# Mutating a nanobody against a Streptomyces DUF1857 protein

The surface this nanobody covered, on a DUF1857 domain-containing protein from Streptomyces, was largely helical, with neighbouring strands and loops completing it. It offered acidic, basic and hydrophobic side chains close together. All structures and binding effects described here were computed, not measured.

Target sequence: MAIIISHSALINDSTTDDQDGISYDALWETLIRKAEYPVDYVAQISECRIVERYPDGFLREAVFFGKDIVRERVTPRRDQWRIDFEVMDDPRFTAVINELDQDPEGRFRYTVSVVLSERSAKRITEVEGLLAETDAGVLETARQTAETLRKVTLDTAAA

Starting nanobody: QVQLVESGGGLVQAGDSLRLSCAASGLTFSDYNMGWFRQAPGREREFVASIRRSGSTIYGTDSVKGRFAISRDNAKNTMYLQMNSLKPEDTAVYYCAASSGRYFLLSFDYWGQGTQVTVSS

Predicted structure:
């Protein structure tokens, strides 16, 4: 059974109307840069290198806390405003998906989806409370990433 | 070389309180999400509580949330679990765990050896 945990967070607030410098193209550039150079955006990633480049993406190797090595095949899909991360040889999850869209009011929205490995899906059903902990982690990631996308994209436009 | 050492367990009566401690070494404590798990004989390991590096907390069940309080002191590299109104069903070995924490999935990479808590009626 595949378990996918998804959370969305607004990037901009309709009451503040940060349209100067916030667009699909501008947000996409920030999201791509974060995928290629995550050390500048994710405090837990201490190293990242591009292992191989392909016509449709790249393979990256990131080191969390100087200890966990994570390999991901990264496939940007600009026509869908989506980046697929296929996670290689990780016992915890198999994929991460980043998406940009807009709500009915035109506010930009970031969505992160995490596809659990079969091992993690089993653990979540066997360890009471672990689903809630995992869900909270994905929600926190969505909110933090949306805030980072907003701030970095606006800072880049102002320069 | 990461070490997590639990302390504060023991034998108590129902209704008593205990405070568990988890001392951490070999890691930058403030960068880690921390958690407590427990395992009673013949049962699966159960998530009790976690505290993220941000300070936000999550509890495994409502009965634990109403009686237990998790906290951390980053200056002392120590996490705590205050357990109030203890019941016999809280009897278990309590384990401290640390997560290197990819920011959206809590996965515990390091575990302590456990401390026994026994609550007699």
């Amino acid at each position: 059974m595949a378990i996918i945990i998804s959370h969305s967070a607004l990037i901009n607030d309709s009451t503040t109307d940060d349209q100067d410098g916030i667009s699909y193209d501008a947000l996409w550039e920030t999201l791509i840069r974060k995928a290629e150079y995550p050390v500048d955006y994710v405090a837990q990633i201490s190293e990242c290198r591009i292992v191989e480049r392909y016509p449709d993406g790249f393979l990256r190797e990131a080191v969390f806390f100087g200890k966990d090595i994570v390999r991901e095949r990264v496939t940007p899909r600009r026509d869908q405003w989506r980046i697929d991360f296929e996670v290689m040889d990780d016992p915890r999850f198999t994929a991460v998906i980043n998406e940009l869209d807009q709500d009915p009011e035109g506010r930009f929205r970031y969505t992160v989806s995490v596809v659990l490995s079969e091992r993690s899906a089993k653990r979540i059903t066997e360890v009471e409370g672990l689903l809630a902990e995992t869900d909270a982690g994905v929600l926190e990631t969505a909110r933090q990433t949306a805030e980072t996308l907003r701030k970095v994209t606006l800072d880049t436009a102002a320069a | 070389q990461v070490q997590l050492v639990e302390s504060g367990g023991g034998l108590v009566q129902a209704g008593d309180s205990l405070r568990l401690s988890c001392a951490a070494s070999g890691l930058t404590f403030s960068d880690y999400n921390m958690g407590w798990f427990r395992q009673a004989p013949g049962r699966e390991r159960e998530f009790v509580a976690s505290i993220r590096r941000s300070g936000s907390t999550i509890y495994g069940t409502d009965s634990v949330k109403g009686r237990f309080a998790i906290s951390r002191d980053n200056a002392k590299n120590t996490m705590y679990l205050q357990m109030n109104s203890l019941k016999p069903e809280d009897t278990a070995v309590y384990y401290c765990a640390a997560s290197s924490g990819r920011y959206f999935l809590l996965s515990f990479d390091y575990w302590g050896q456990g401390t026994q808590v026994t609550v007699s009626s």

Residues are numbered sequentially along each chain, not by an antibody scheme. Each mutant was made from, and compared with, the working design, meaning the best one up to that point.

## Arg52→His

The Arg52→His mutant was judged a worse binder in the predictions and was dropped. Arg52, in the binder's CDR2, had formed salt bridges with the target's Glu133 and Glu140 and a hydrogen bond to the Glu133 backbone. Histidine is shorter and mostly uncharged, so it probably could not replace them, though the mutant had no reliable pose to inspect.

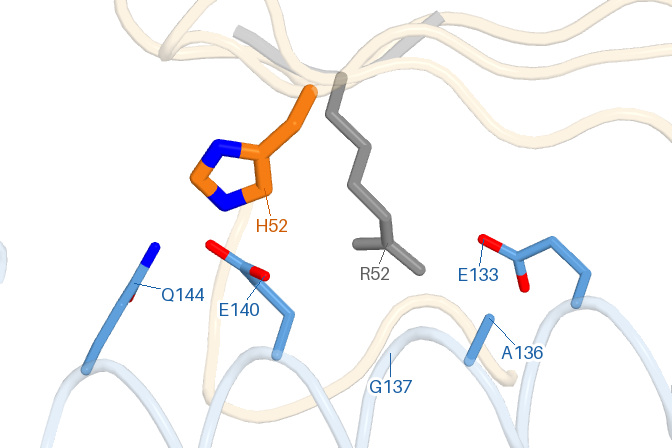
Arg52→His near the target's Glu133 and Glu140, with the old side chain gray, the new one orange and target residues blue. The close-ups each come from a single predicted structure, whose polar contacts are dashed; the text follows the consensus of the predictions, so the two can differ.

## Arg52→Asn

Under Arg52→Asn, the interface was predicted to weaken, and the binder kept its arginine. Again no dependable pose emerged. Asparagine can donate hydrogen bonds but lacks the reach and charge that presumably suited the two target glutamates.

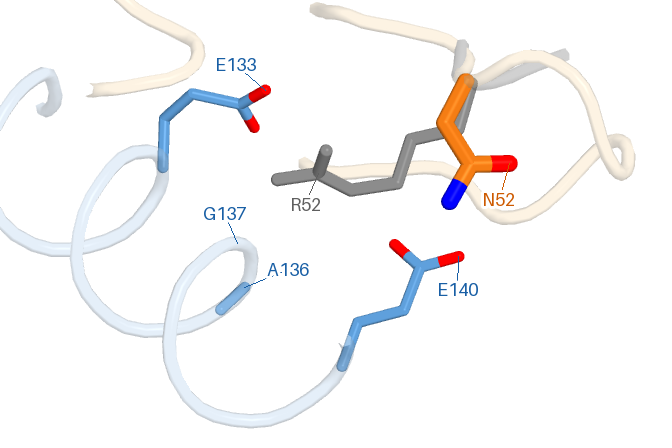
Arg52→Asn laid onto the earlier pose, near the target's Glu133 and Glu140.

## Gly26→Leu

After Gly26→Leu, the modelled interface was plausibly as stable as before, so the glycine stayed. This CDR1 residue had made no lasting contact with the target. The mutant's pose was uncertain, leaving the leucine's role unknown.

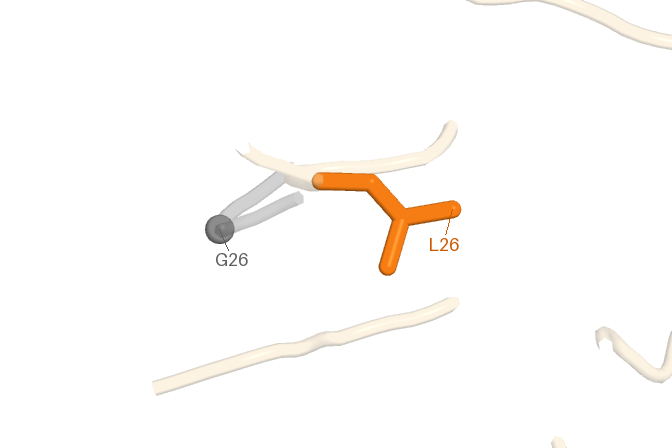
Gly26→Leu laid onto the earlier pose, with no target residue close enough to draw.

## Ser100→Met

The Ser100→Met mutant was predicted to engage the target about as strongly as the working design, and was not kept. Serine at this CDR3 position rested against the target's Phe65. Methionine did too and also reached Lys67, but the extra contact brought no evident benefit.

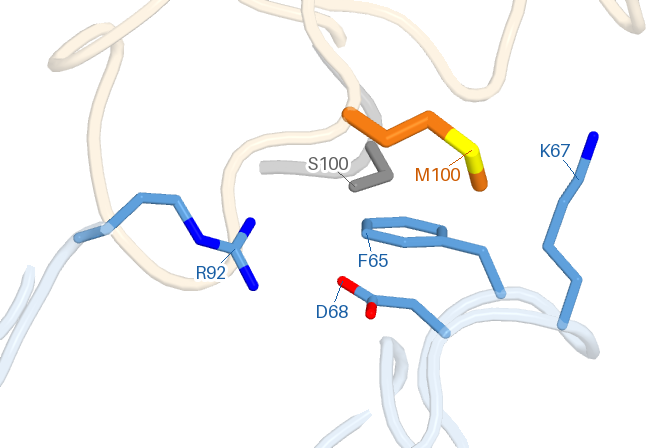
Ser100→Met beside the target's Phe65 and Lys67.

## Gly26→Pro

With Gly26→Pro included, the binder was expected to track the working design closely, and the mutation was left out. Neither residue held a contact with the target, which probably explains why even rigid proline mattered so little.

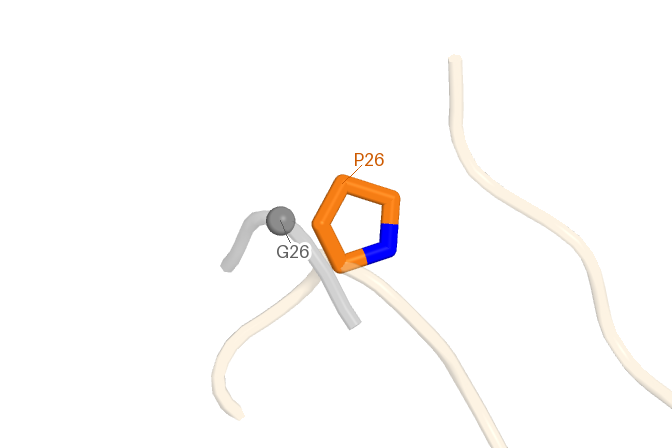
Gly26→Pro, with no target residue close enough to draw.

## Arg52→Ser + Tyr103→Gln + Asp109→Tyr

With Arg52→Ser + Tyr103→Gln + Asp109→Tyr, the predictions suggested less avid binding, and all three were discarded. The binder gave up Arg52 and, in CDR3, both Tyr103, which lay against the target's Val42, and Asp109, which paired with the target's Arg92 despite sitting near its Asp68. No trustworthy pose resulted. Losing Arg52 was a likely contributor, but the effects could not be separated.

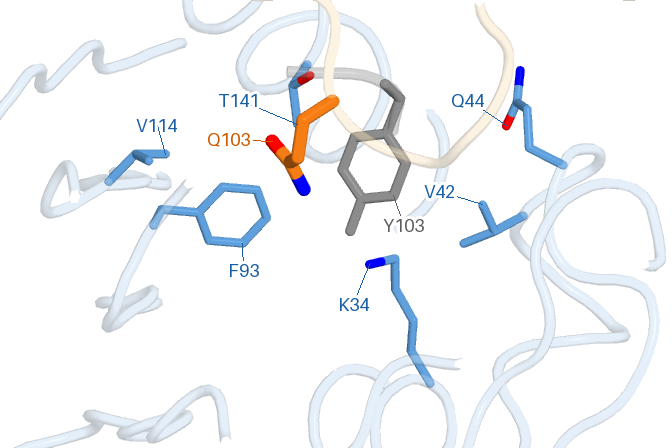
Tyr103→Gln laid onto the earlier pose, near the target's Val42, Phe93 and Val114.

## Phe108→Asp

The Phe108→Asp mutant was computed to bind better and became the working design. In CDR3, the phenylalanine had made no consistent target contact, and the aspartate only grazed the target's Arg92.

The pose shifted, however. The binder's Tyr103 gained the target's Val138, and its Ser100 left Phe65. Its Arg102 lost a salt bridge to the target's Asp90 but escaped the like charge of Arg92. An acid may have suited this basic neighbourhood, or the rearrangement may have mattered more.

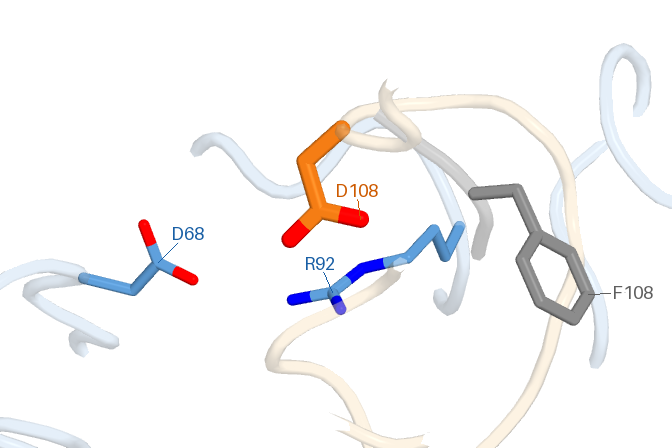
Phe108→Asp near the target's Arg92 and Asp68, with the old binder laid onto the new pose.

## Asp31→Thr

Under Asp31→Thr, the computed interface became weaker, so the aspartate stayed. It had leaned on the target's Phe65 from CDR1, whereas threonine only brushed Phe65 and Gln44. The looser fit may have contributed, though such light contacts explained little.

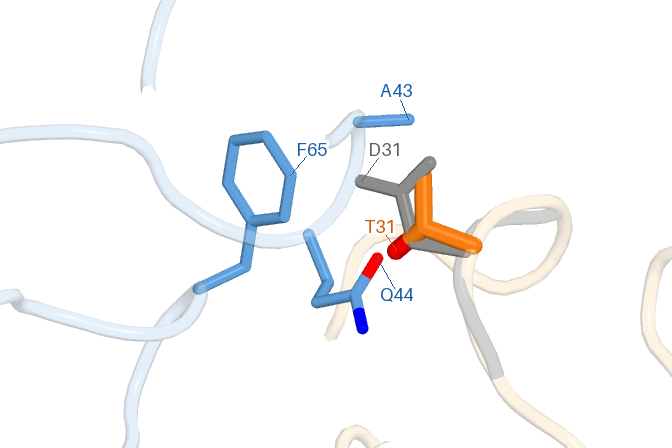
Asp31→Thr near the target's Gln44 and Phe65, with the old binder laid onto the new pose.

## Ser50→Tyr

The interface after Ser50→Tyr was modelled as far less stable, and the mutation was rejected. Ser50, in CDR2, had hydrogen-bonded to the target's Glu133 at the start and now just skimmed it. The mutant found no reliable pose, perhaps because there was no room for an aromatic ring.

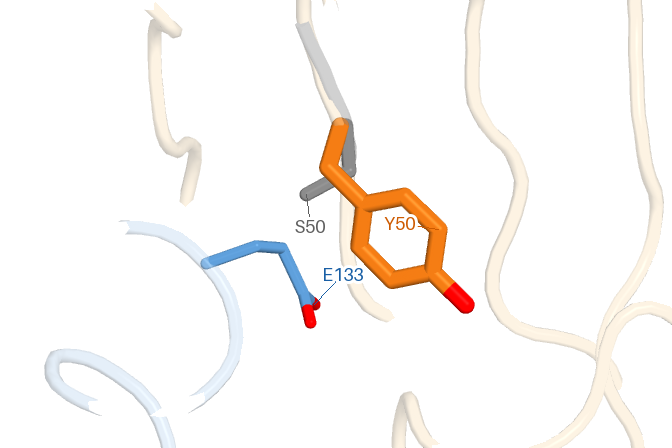
Ser50→Tyr laid onto the earlier pose, beside the target's Glu133.

## Ser107→Asp

The Ser107→Asp mutant engaged the target more strongly in the predictions and became the working design. The CDR3 serine had held no regular contact, but aspartate settled against the target's Arg123 and formed a salt bridge with it. The binder's Phe47 and Leu106 also gained contact with the target's Leu130. The new charge pair plausibly anchored the loop and helped its neighbours pack.

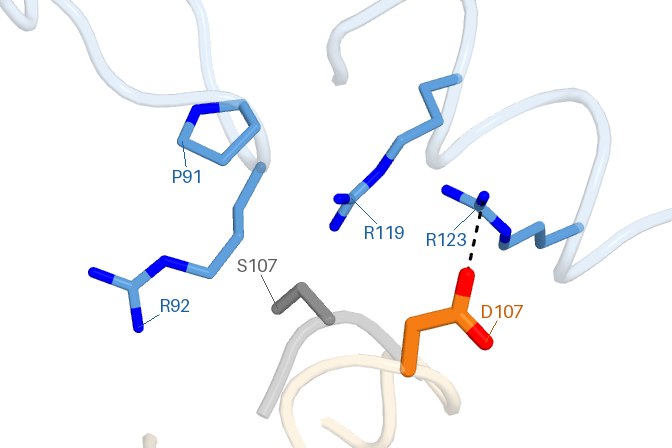
Ser107→Asp near the target's Arg119 and Arg123.

## Asp31→Glu + Tyr32→Ile + Arg52→Gln

As long as it carried Asp31→Glu + Tyr32→Ile + Arg52→Gln, the binder was expected to underperform the working design, so none was kept. In a shifted pose, the binder's Glu31 traded a faint touch on the target's Phe65 for contact with Ala43 and a backbone hydrogen bond to Gln44. Its Ile32 lay against Phe65, as the tyrosine had.

The binder's Gln52 hydrogen-bonded to the target's Glu133 and touched Ala136 and Glu140, but the salt bridges were gone. That loss fitted the other results at position 52, although this mutant did not isolate it.

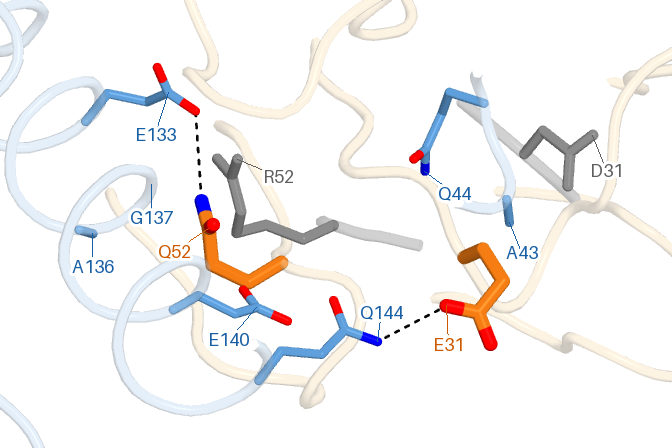
Arg52→Gln and Asp31→Glu, with the target's Glu133, Glu140, Ala43 and Gln44.

## Asp108→Leu

With Asp108→Leu, the binder was predicted to bind far less avidly, and the aspartate was retained. In the working design, it now sat against the target's Arg92 and formed a salt bridge with Arg119. Leucine kept neither contact, the pose moved, and the binder's framework residues Phe37 and Phe47 lost the target's Leu130. Like the phenylalanine before it, leucine was probably a poor match for these arginines.

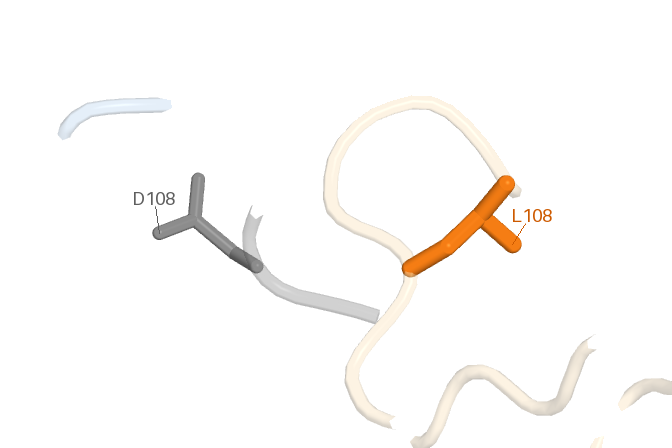
Asp108→Leu with the old binder laid onto the new pose and no target residue close enough to draw.

## Ile58→Val + Arg102→Met + Tyr103→Phe

The Ile58→Val + Arg102→Met + Tyr103→Phe mutant was judged a better binder by computation, and all three mutations entered the working design. In CDR2, Val58 kept the isoleucine's contacts with the target's Glu133 and Ala136 and added Ala132.

In CDR3, Arg102 had only skirted the target, whereas Met102 nestled against its Val114, Gly137, Val138 and Thr141. The binder's Phe103 gave up the tyrosine's hydrogen bond to Thr141 and contact with Gly137, kept Phe93, Thr134 and Val138, and gained Leu116. Nonpolar side chains plausibly suited this largely hydrophobic patch, but no single mutation could be credited.

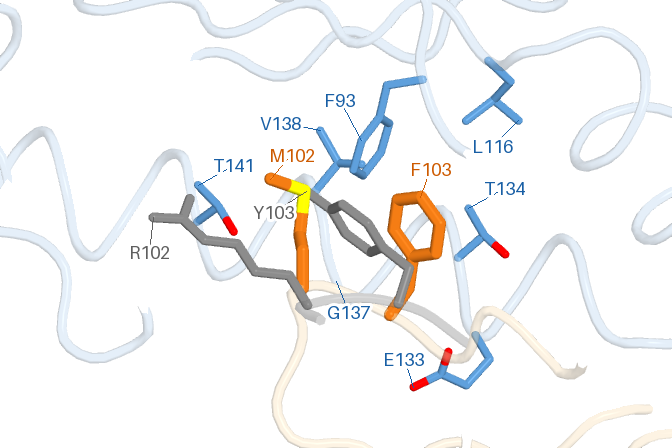
Tyr103→Phe and Arg102→Met against the target's Phe93, Leu116, Val138 and Thr141.

## Ser50→Leu

Under Ser50→Leu, the predicted interface became much weaker, and the serine stayed. It had been only lightly touching the target's Glu133, yet its replacement left no credible pose. As with tyrosine, bulk was the likely problem, since there was little contact to lose.

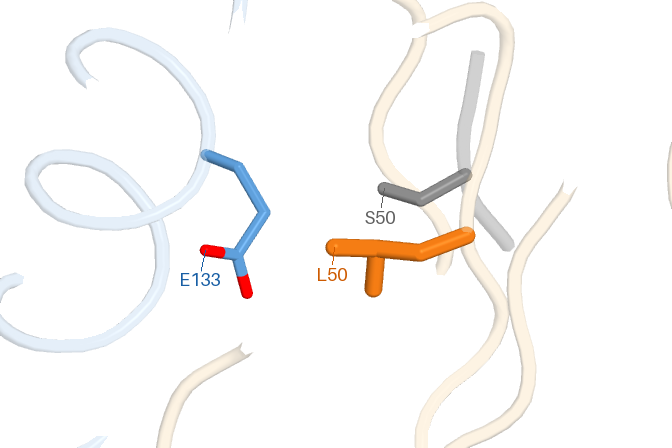
Ser50→Leu beside the target's Glu133.

## Ser54→Asp

After Ser54→Asp, the computed interface was plausibly as stable as before, and the mutation was not adopted. The CDR2 serine's hydrogen bond to the target's Glu140 gave way to two negative charges close together. A new backbone hydrogen bond between the binder's Leu105 and the target's Arg123 may have offset that.

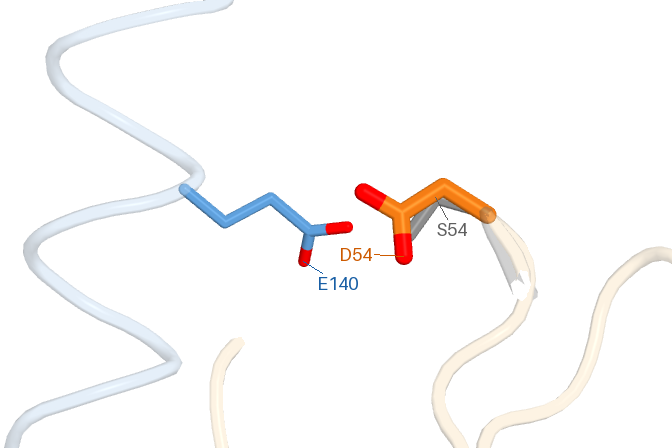
Ser54→Asp beside the target's Glu140.

## Met102→Ser

The Met102→Ser mutant was modelled as engaging the target less strongly than the working design, and was set aside. Serine lost the methionine's contacts with the target's Val114, Gly137, Val138 and Thr141 and merely brushed Glu133. The binder's Phe103 also slipped off Leu116. This single change suggested that methionine helped by filling the hydrophobic patch.

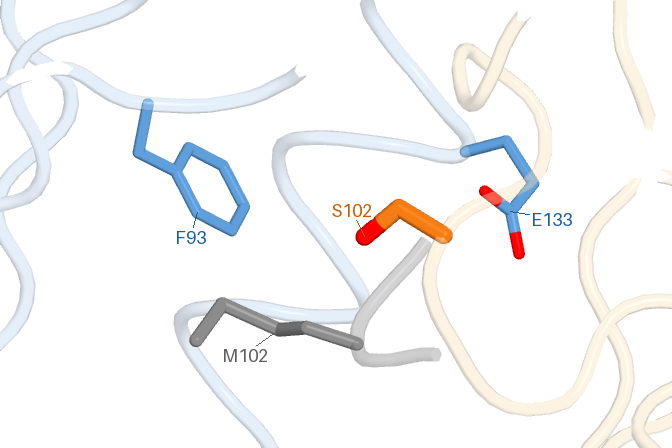
Met102→Ser near the target's Phe93 and Glu133, with the old binder laid onto the new pose.

## Tyr59→Phe

With Tyr59→Phe included, the binder was expected to match the working design closely, so the tyrosine remained. Either ring at this CDR2 position only grazed the target's Ala132, and the hydroxyl appeared to matter little.

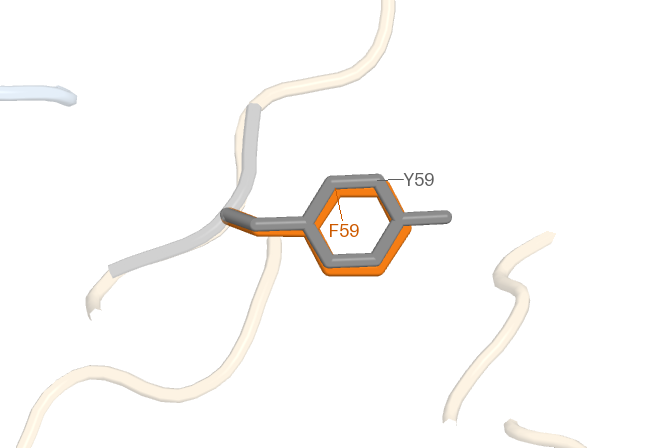
Tyr59→Phe, with no target residue close enough to draw.

## What this target wants from a binder

The best design overall carried Ile58→Val + Arg102→Met + Tyr103→Phe + Ser107→Asp + Phe108→Asp. It was predicted to bind far better than the starting nanobody, with a confidently modelled interface.

Final nanobody: QVQLVESGGGLVQAGDSLRLSCAASGLTFSDYNMGWFRQAPGREREFVASIRRSGSTVYGTDSVKGRFAISRDNAKNTMYLQMNSLKPEDTAVYYCAASSGMFFLLDDDYWGQGTQVTVSS

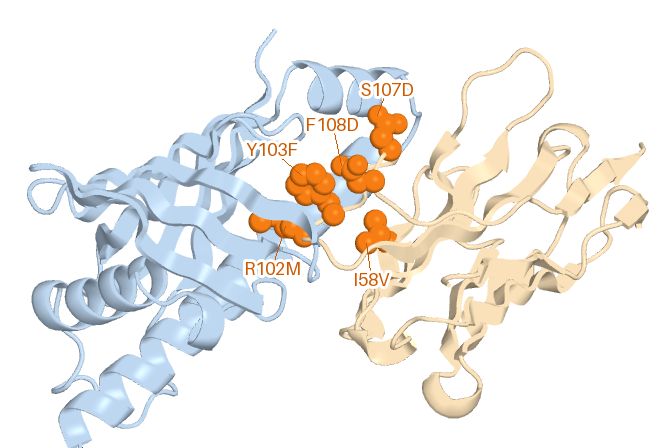
The final complex, with the target pale blue, the binder pale orange and side chains that differ from the start as orange spheres.

The predictions favored matching each patch of the target with its own chemistry. The target's Glu133 and Glu140 called for a long, positive side chain, the binder's Arg52. Its basic patch around Arg119 and Arg123 favored aspartates at binder positions 107 and 108, although only Asp107 held steady salt bridges in the final model.

The hydrophobic patch around the target's Phe93, Val114, Leu116 and Val138 was best served by large nonpolar residues, the binder's Met102 and Phe103. The binder's Phe37, Phe47 and Leu106 covered the target's Leu130, though they were never varied.

The predictions argued against bulk at binder position 50, shorter or neutral residues at 52, threonine at 31, serine at 102 and hydrophobic side chains at 108. The mutations tried at 26, 54, 59 and 100 made little predicted difference.